Designing a minibinder for phage integration host factor

The target is phage integration host factor, or possibly one domain of it: MSKDKTMNRTDVARAISQYTGYRMKDVLAILQMEDEVITQAISQGISIKNHKLWKLNIKKKPEKVAWDGISKKTFIQPEKYVVKFVPLSRLKEAIDTYNEEND

The starting binder has this sequence: GRSSAETIGELIVFLLRSYGFGDTARTLQEEIRRRRVTTLEELAAVLEEQARRVDPTAAVPLAAFEKVLREIIAEQ

All structures and outcomes here are computed, so every statement about binding is a prediction rather than a measurement.

Round 1. Is the binder predicted to hold the target more strongly after swapping its Val60 to Tyr? Prediction: No, it appears to bind much more weakly. Val60, in the binder's fourth helix, rests against target Gln40 and Ala41. Tyrosine keeps Ala41 and reaches Ile46 but gives up Gln40, suggesting that the ring is too long to sit where valine does. The starting design remains the running best.

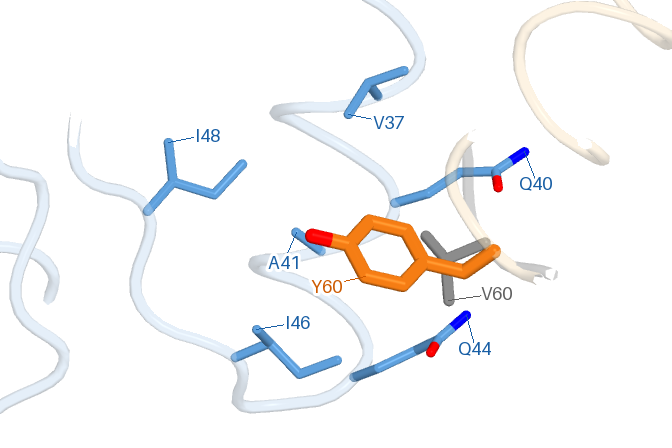
Val60 to Tyr near target Gln40, Ala41 and Ile46, with the old side chain gray, the new one orange and target residues blue. Throughout, dashed lines are the polar contacts of just the one model drawn; only those that persist from model to model count as bonds in the text.

Round 2. What is the expected affinity change for binder Val68 to Phe? Prediction: A large decrease. Val68, also in the fourth helix, meets target Gln32, Met33 and Glu36. Phenylalanine trades Glu36 for Ala29. Although binder Tyr19 gains target Trp54, binder Ile12, Lys67 and Ile72 lose their packing against target Met33, Glu36 and Ala29, respectively. The bulky ring probably displaces its neighbors, and the swap is dropped.

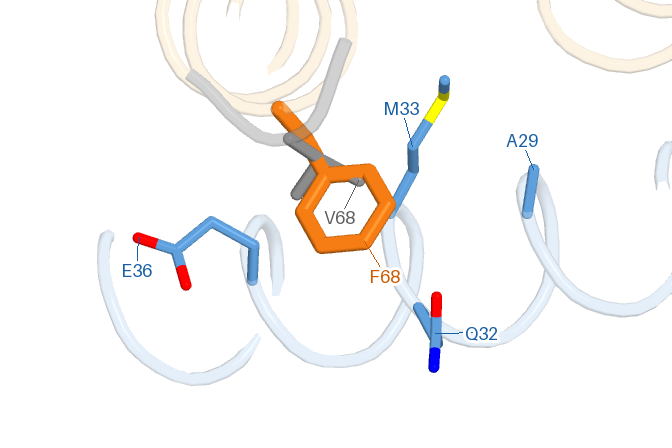
Val68 to Phe beside target Ala29, Gln32, Met33 and Glu36.

Round 3. Is binder Leu11 to Met predicted to damage the interface? Prediction: No, binding likely holds. Leu11, in the first helix, lies against target Tyr22 and Ile30. Methionine keeps both and adds Asp26, while binder Tyr19 picks up target Lys49. A flexible, nonpolar side chain of similar size seems to do the same job. With no clear gain, the running best keeps leucine.

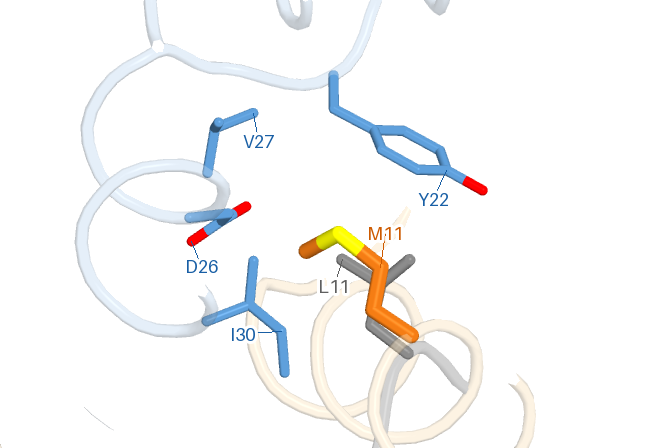
Leu11 to Met beside target Tyr22, Asp26 and Ile30.

Round 4. Does the modelled binder grip more tightly with Ile12 to Leu, Val68 to Asn and Leu69 to Phe? Prediction: Seemingly not; its grip loosens sharply. All three original residues touch target Met33, and the variant cannot be placed on the target reliably. Adding a polar amide and a large ring around that methionine may spoil the fit, but no single swap can be blamed. None is kept.

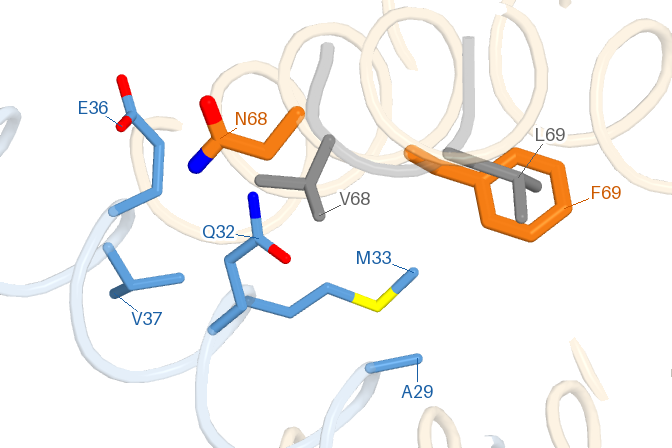
Val68 to Asn and Leu69 to Phe, laid onto the earlier design's pose near target Gln32, Met33 and Glu36.

Round 5. Is the variant with binder Ala64 to Val predicted to bind more strongly? Prediction: No, it appears to bind far more weakly. Ala64, in the fourth helix, sits against target Glu36 and Val37. Valine keeps these and adds Gln40, but binder Lys67 loses both its packing and its salt bridge with target Glu36. Even a little extra bulk may push the helices apart here, so alanine stays.

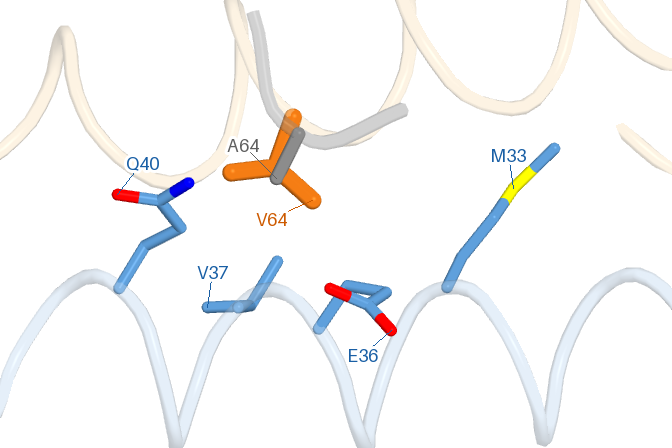
Ala64 to Val beside target Glu36, Val37 and Gln40.

Round 6. What affinity change is expected from binder Thr7 to Ile, Glu10 to Arg and Leu15 to Tyr? Prediction: A steep decrease. Along the first helix, position 7 keeps target Tyr22 but loses Asp26, position 10 gives up its faint contact with Tyr22, and position 15 keeps Glu34 but loses Ile30. Binder Tyr19 also loses its hydrogen bond and packing with target Glu34. The new tyrosine may crowd it, though the swaps are not tested separately. All are discarded.

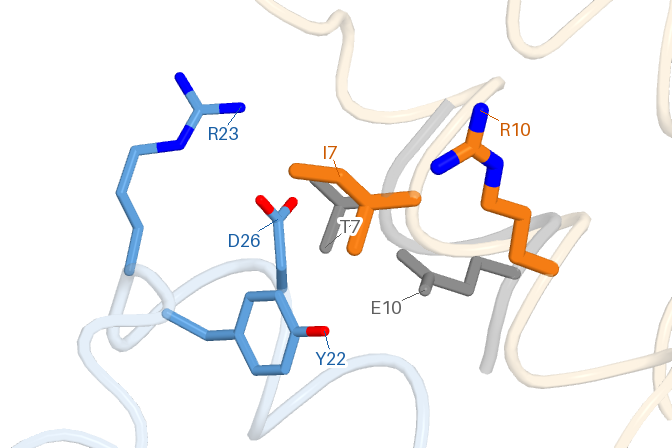
Thr7 to Ile and Glu10 to Arg near target Tyr22, Arg23 and Asp26.

Round 7. Are binder Val60 to Thr, Lys67 to Tyr and Val68 to Met predicted to harm the interface? Prediction: Yes, binding likely suffers badly. The original residues line the fourth helix, covering target Gln32, Met33, Glu36, Gln40 and Ala41. Tyrosine cannot replace the lysine's salt bridge to target Glu36, threonine adds polarity and methionine adds length. Any of these could matter, but the variant has no dependable bound position to inspect. The running best stands.

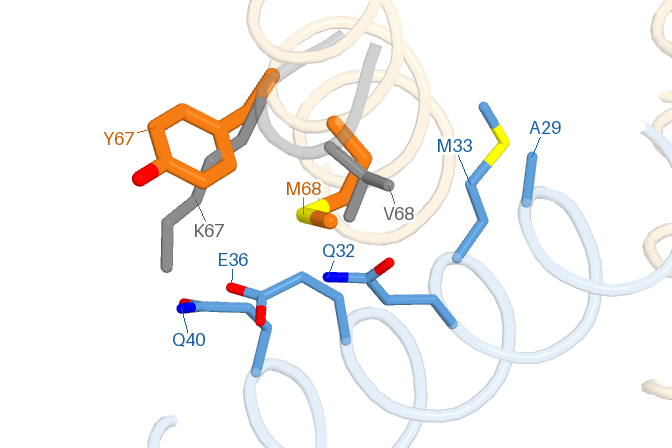
Val68 to Met and Lys67 to Tyr near target Gln32, Met33 and Glu36.

Round 8. Is the binder expected to hold on more tightly with Tyr19 to Glu, Phe65 to Ile and Ile72 to Trp? Prediction: Seemingly not; its grip loosens. Tyr19, in the first helix, hydrogen-bonds to target Glu34 and leans on Ile48. Glutamate loses both and puts a negative charge near Glu34, a plausible but unisolated cause. Binder Ile65 retains target Met33 and Val37, and binder Trp72 adds target Lys25 to Ala29, while binder Ile8 slips off target Met33. The set is dropped.

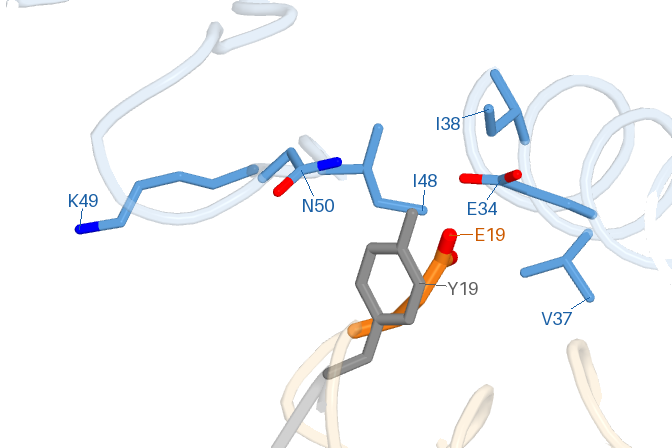
Tyr19 to Glu near target Glu34, Ile48, Lys49 and Asn50.

Round 9. Is the variant with binder Ser4 to Lys predicted to bind more strongly? Prediction: No, it appears to bind much more weakly. Ser4, early in the first helix, hydrogen-bonds to target Arg23 and Asp26. Lysine forms a salt bridge with Asp26 but brings its positive charge close to Arg23 and Lys25. Repulsion and the loss of serine's short hydrogen bonds probably outweigh the new pairing. Serine stays.

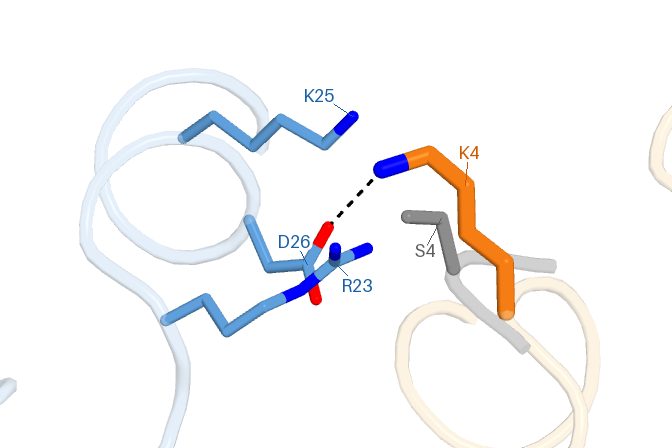
Ser4 to Lys beside target Arg23, Lys25 and Asp26.

Round 10. What is the expected affinity change for binder Thr7 to Gly? Prediction: A decrease. Thr7 nestles against target Tyr22 and Asp26, whereas glycine only grazes Tyr22. Removing the side chain likely leaves a gap, and glycine also tends to destabilize helices. The running best is still the starting design.

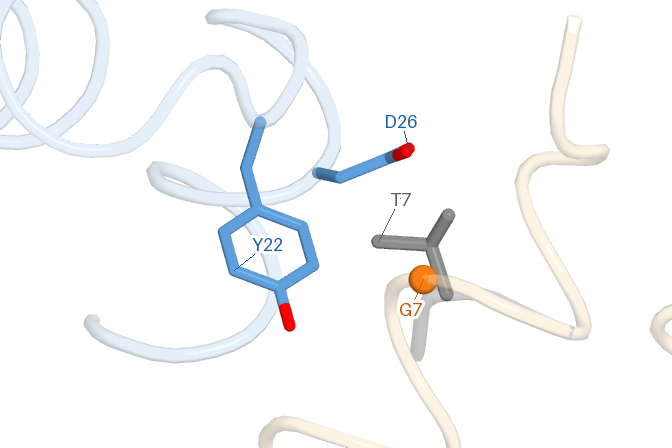
Thr7 to Gly beside target Tyr22 and Asp26.

Round 11. Is binder Phe65 to Met predicted to damage the interface? Prediction: No, it likely benefits binding. Both side chains reach from the fourth helix to target Met33 and Val37. The differences lie elsewhere: binder Tyr19 gains target Lys49, and binder Ala64 gains target Gln40. A flexible chain may let the binder settle better than a rigid ring does, though these added contacts also appear in unimproved variants and cannot explain the gain alone. This design becomes the running best.

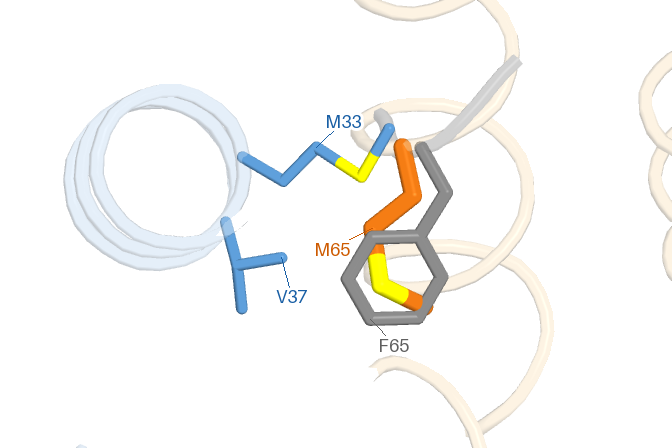
Phe65 to Met beside target Met33 and Val37.

Round 12. Does the modelled binder grip more tightly with Thr7 to Val, Ile12 to Ala and Arg17 to Glu? Prediction: Seemingly not; its grip stays similar. Valine, shaped like threonine, keeps target Tyr22 and Asp26. Alanine leaves target Met33 and only brushes Ile30, while position 17 stays clear of the target. Binder Ile8 gains target Ala29 and binder Leu15 gains target Met33, perhaps compensating, while binder Met65 loses target Val37. These swaps are not carried forward.

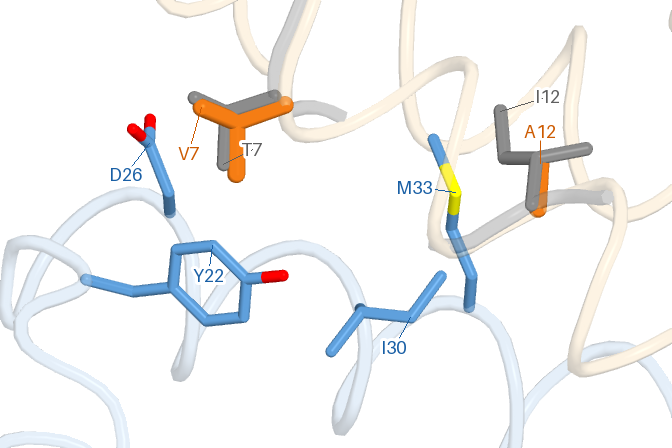
Thr7 to Val and Ile12 to Ala near target Tyr22, Asp26, Ile30 and Met33.

Round 13. Is stronger binding predicted with binder Thr7 to Val, Glu30 to Arg and Arg52 to Ala? Prediction: No, it appears comparable. Valine again meets target Tyr22 and Asp26, suggesting that shape matters more here than threonine's hydroxyl. Binder positions 30 and 52, in the second and third helices, make no lasting target contact before or after. Binder Leu15 loses target Ile30 at no evident cost. The round 11 design remains the running best.

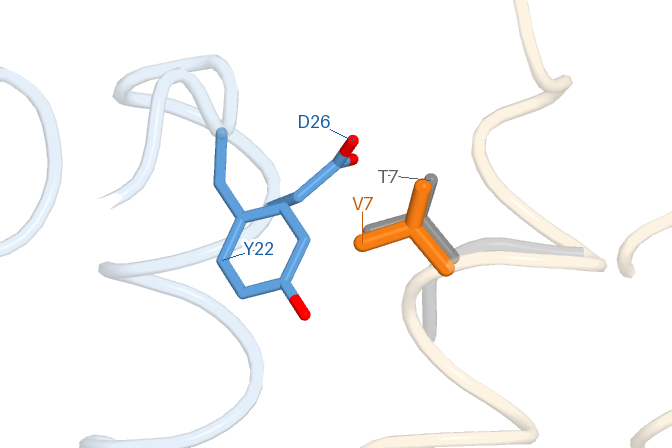
Thr7 to Val beside target Tyr22 and Asp26.

Round 14. What affinity change is expected from binder Ile12 to Gln, Ser18 to Gln and Glu75 to Arg? Prediction: An increase. Binder Gln12 keeps target Met33 and adds Ile30. Binder Ser18 has no stable contact, but Gln18 hydrogen-bonds to target Asn50 and the His51 backbone, and the two backbones bond there too. Binder Tyr19 adds a hydrogen bond to target Asn50, binder Arg75 just skims target Gln32, and binder Met65 loses target Val37. The new polar network is a likely contributor, though no swap is isolated. All three join Met65 in the running best.

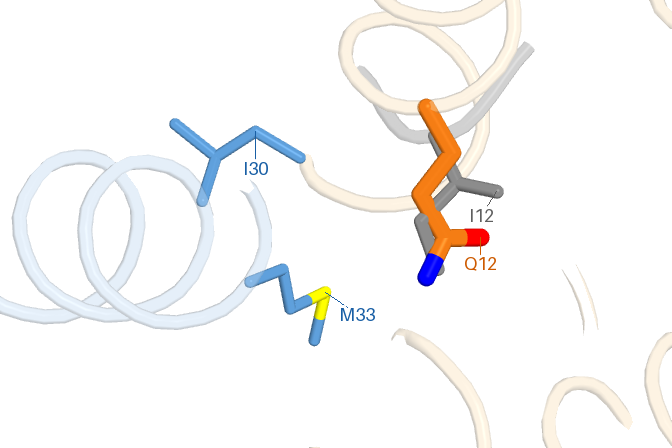
Ile12 to Gln beside target Ile30 and Met33.

Round 15. Is binder Tyr19 to His predicted to harm the interface? Prediction: No, binding likely holds. Histidine preserves the hydrogen bond to target Glu34 and the packing against Glu34, Ile48, Asn50 and Trp54. It loses tyrosine's hydrogen bond to Asn50 and packing with Lys49, but bonds to the Lys49 backbone. Either polar aromatic ring seems to suit this site. The running best keeps tyrosine.

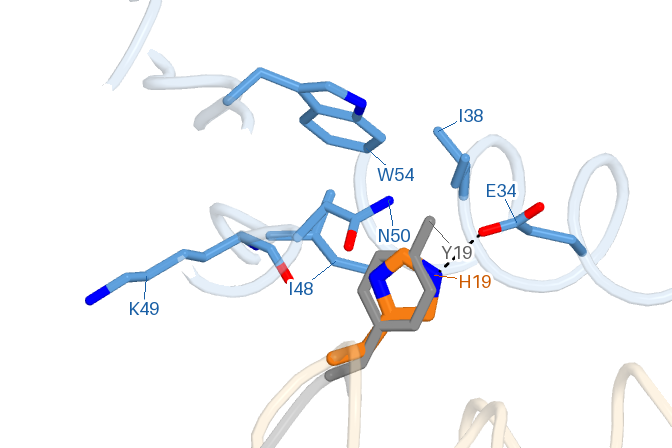
Tyr19 to His among target Glu34, Ile48, Lys49, Asn50 and Trp54.

Round 16. Is the binder expected to hold on more tightly with Gln12 to Phe? Prediction: Seemingly not; its grip loosens greatly. Glutamine spans target Ile30 and Met33, while phenylalanine touches only Ile30, and binder Glu10 loses a hydrogen bond to target Tyr22. Since alanine is tolerated here in round 12, a bulky ring shifting the first helix is a likelier cause than the missing Met33 contact. Glutamine stays.

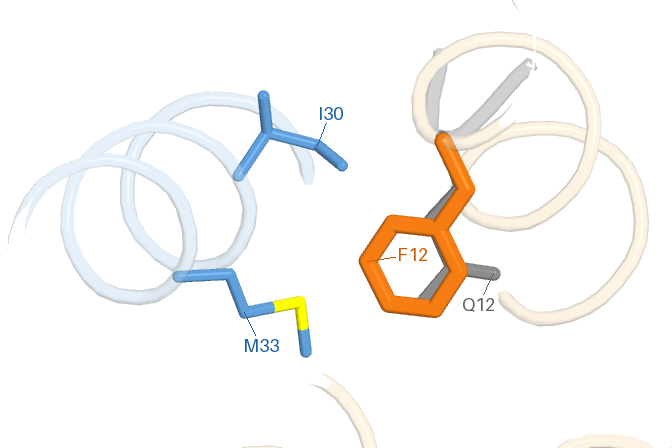
Gln12 to Phe beside target Ile30 and Met33.

Round 17. Is the variant with binder Ala64 to Lys predicted to bind more strongly? Prediction: No, it appears to bind far more weakly. Alanine now fits against target Glu36, Val37 and Gln40. Lysine could in principle pair with Glu36, but no trustworthy bound arrangement emerges. Together with valine in round 5, this suggests that the position lacks room for a larger side chain. The swap is dropped.

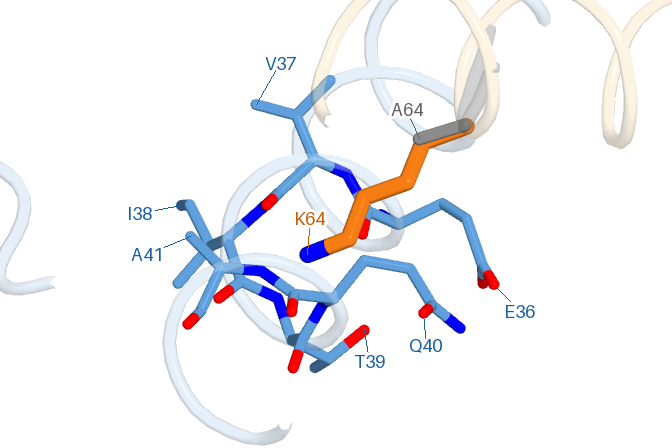
Ala64 to Lys, laid onto the earlier design's pose near target Glu36, Val37 and Gln40.

Round 18. What is the expected affinity change for binder Thr7 to Trp, Pro61 to Leu and Glu71 to Ser? Prediction: A large decrease. Tryptophan keeps target Tyr22 but loses Asp26, leucine retains proline's contact with target Val37, and serine gives up a marginal one with target Gln32. Binder Ile8 and Gln12 lose target Asp26 and Ile30, respectively, and binder Val60 slides from target Ala41 toward Gln44 and Ile46. Added bulk may shift both helices, though the swaps' shares are unknown. None is kept.

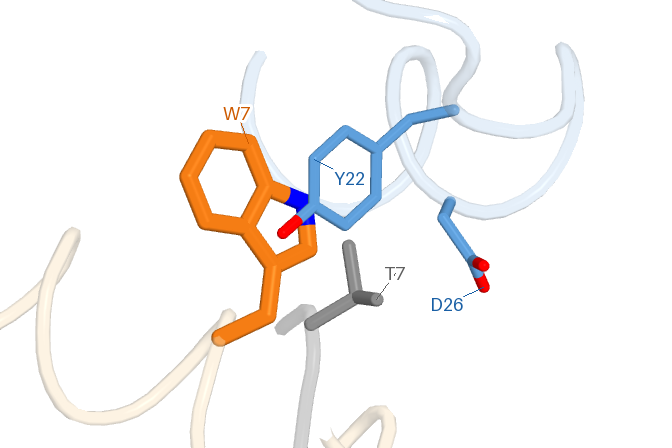
Thr7 to Trp beside target Tyr22 and Asp26.

The best design overall comes from round 14 and carries Ile12 to Gln, Ser18 to Gln, Phe65 to Met and Glu75 to Arg. It is predicted to bind far better than the start, with a confidently modelled interface.

Its sequence is: GRSSAETIGELQVFLLRQYGFGDTARTLQEEIRRRRVTTLEELAAVLEEQARRVDPTAAVPLAAMEKVLREIIARQ

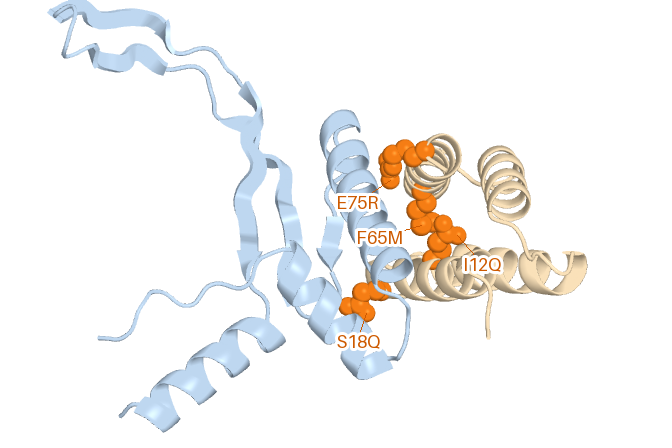
The final complex, with the target pale blue, the binder pale orange and side chains that differ from the start as orange spheres.

The predictions favor a binder whose first and fourth helices fit closely around target Ile30, Met33 and Val37. In the first helix, they favor small, polar Ser4 facing target Asp26, threonine or valine at 7, leucine or methionine at 11, and no large ring at 12. Farther along, they favor tyrosine or histidine at 19 to bond with target Glu34. Binder Gln18, reaching target Asn50 and His51, looks useful, although it is only tested alongside other swaps.

In the fourth helix, the predictions favor compact valines at 60 and 68, tiny Ala64 and flexible Met65, with Lys67 left free to pair with target Glu36. They disfavor aromatic bulk at binder positions 12, 60 and 68, larger side chains at 64, glycine at 7 and positive charge near target Arg23 and Lys25. Negative charge beside target Glu34 is probably best avoided too.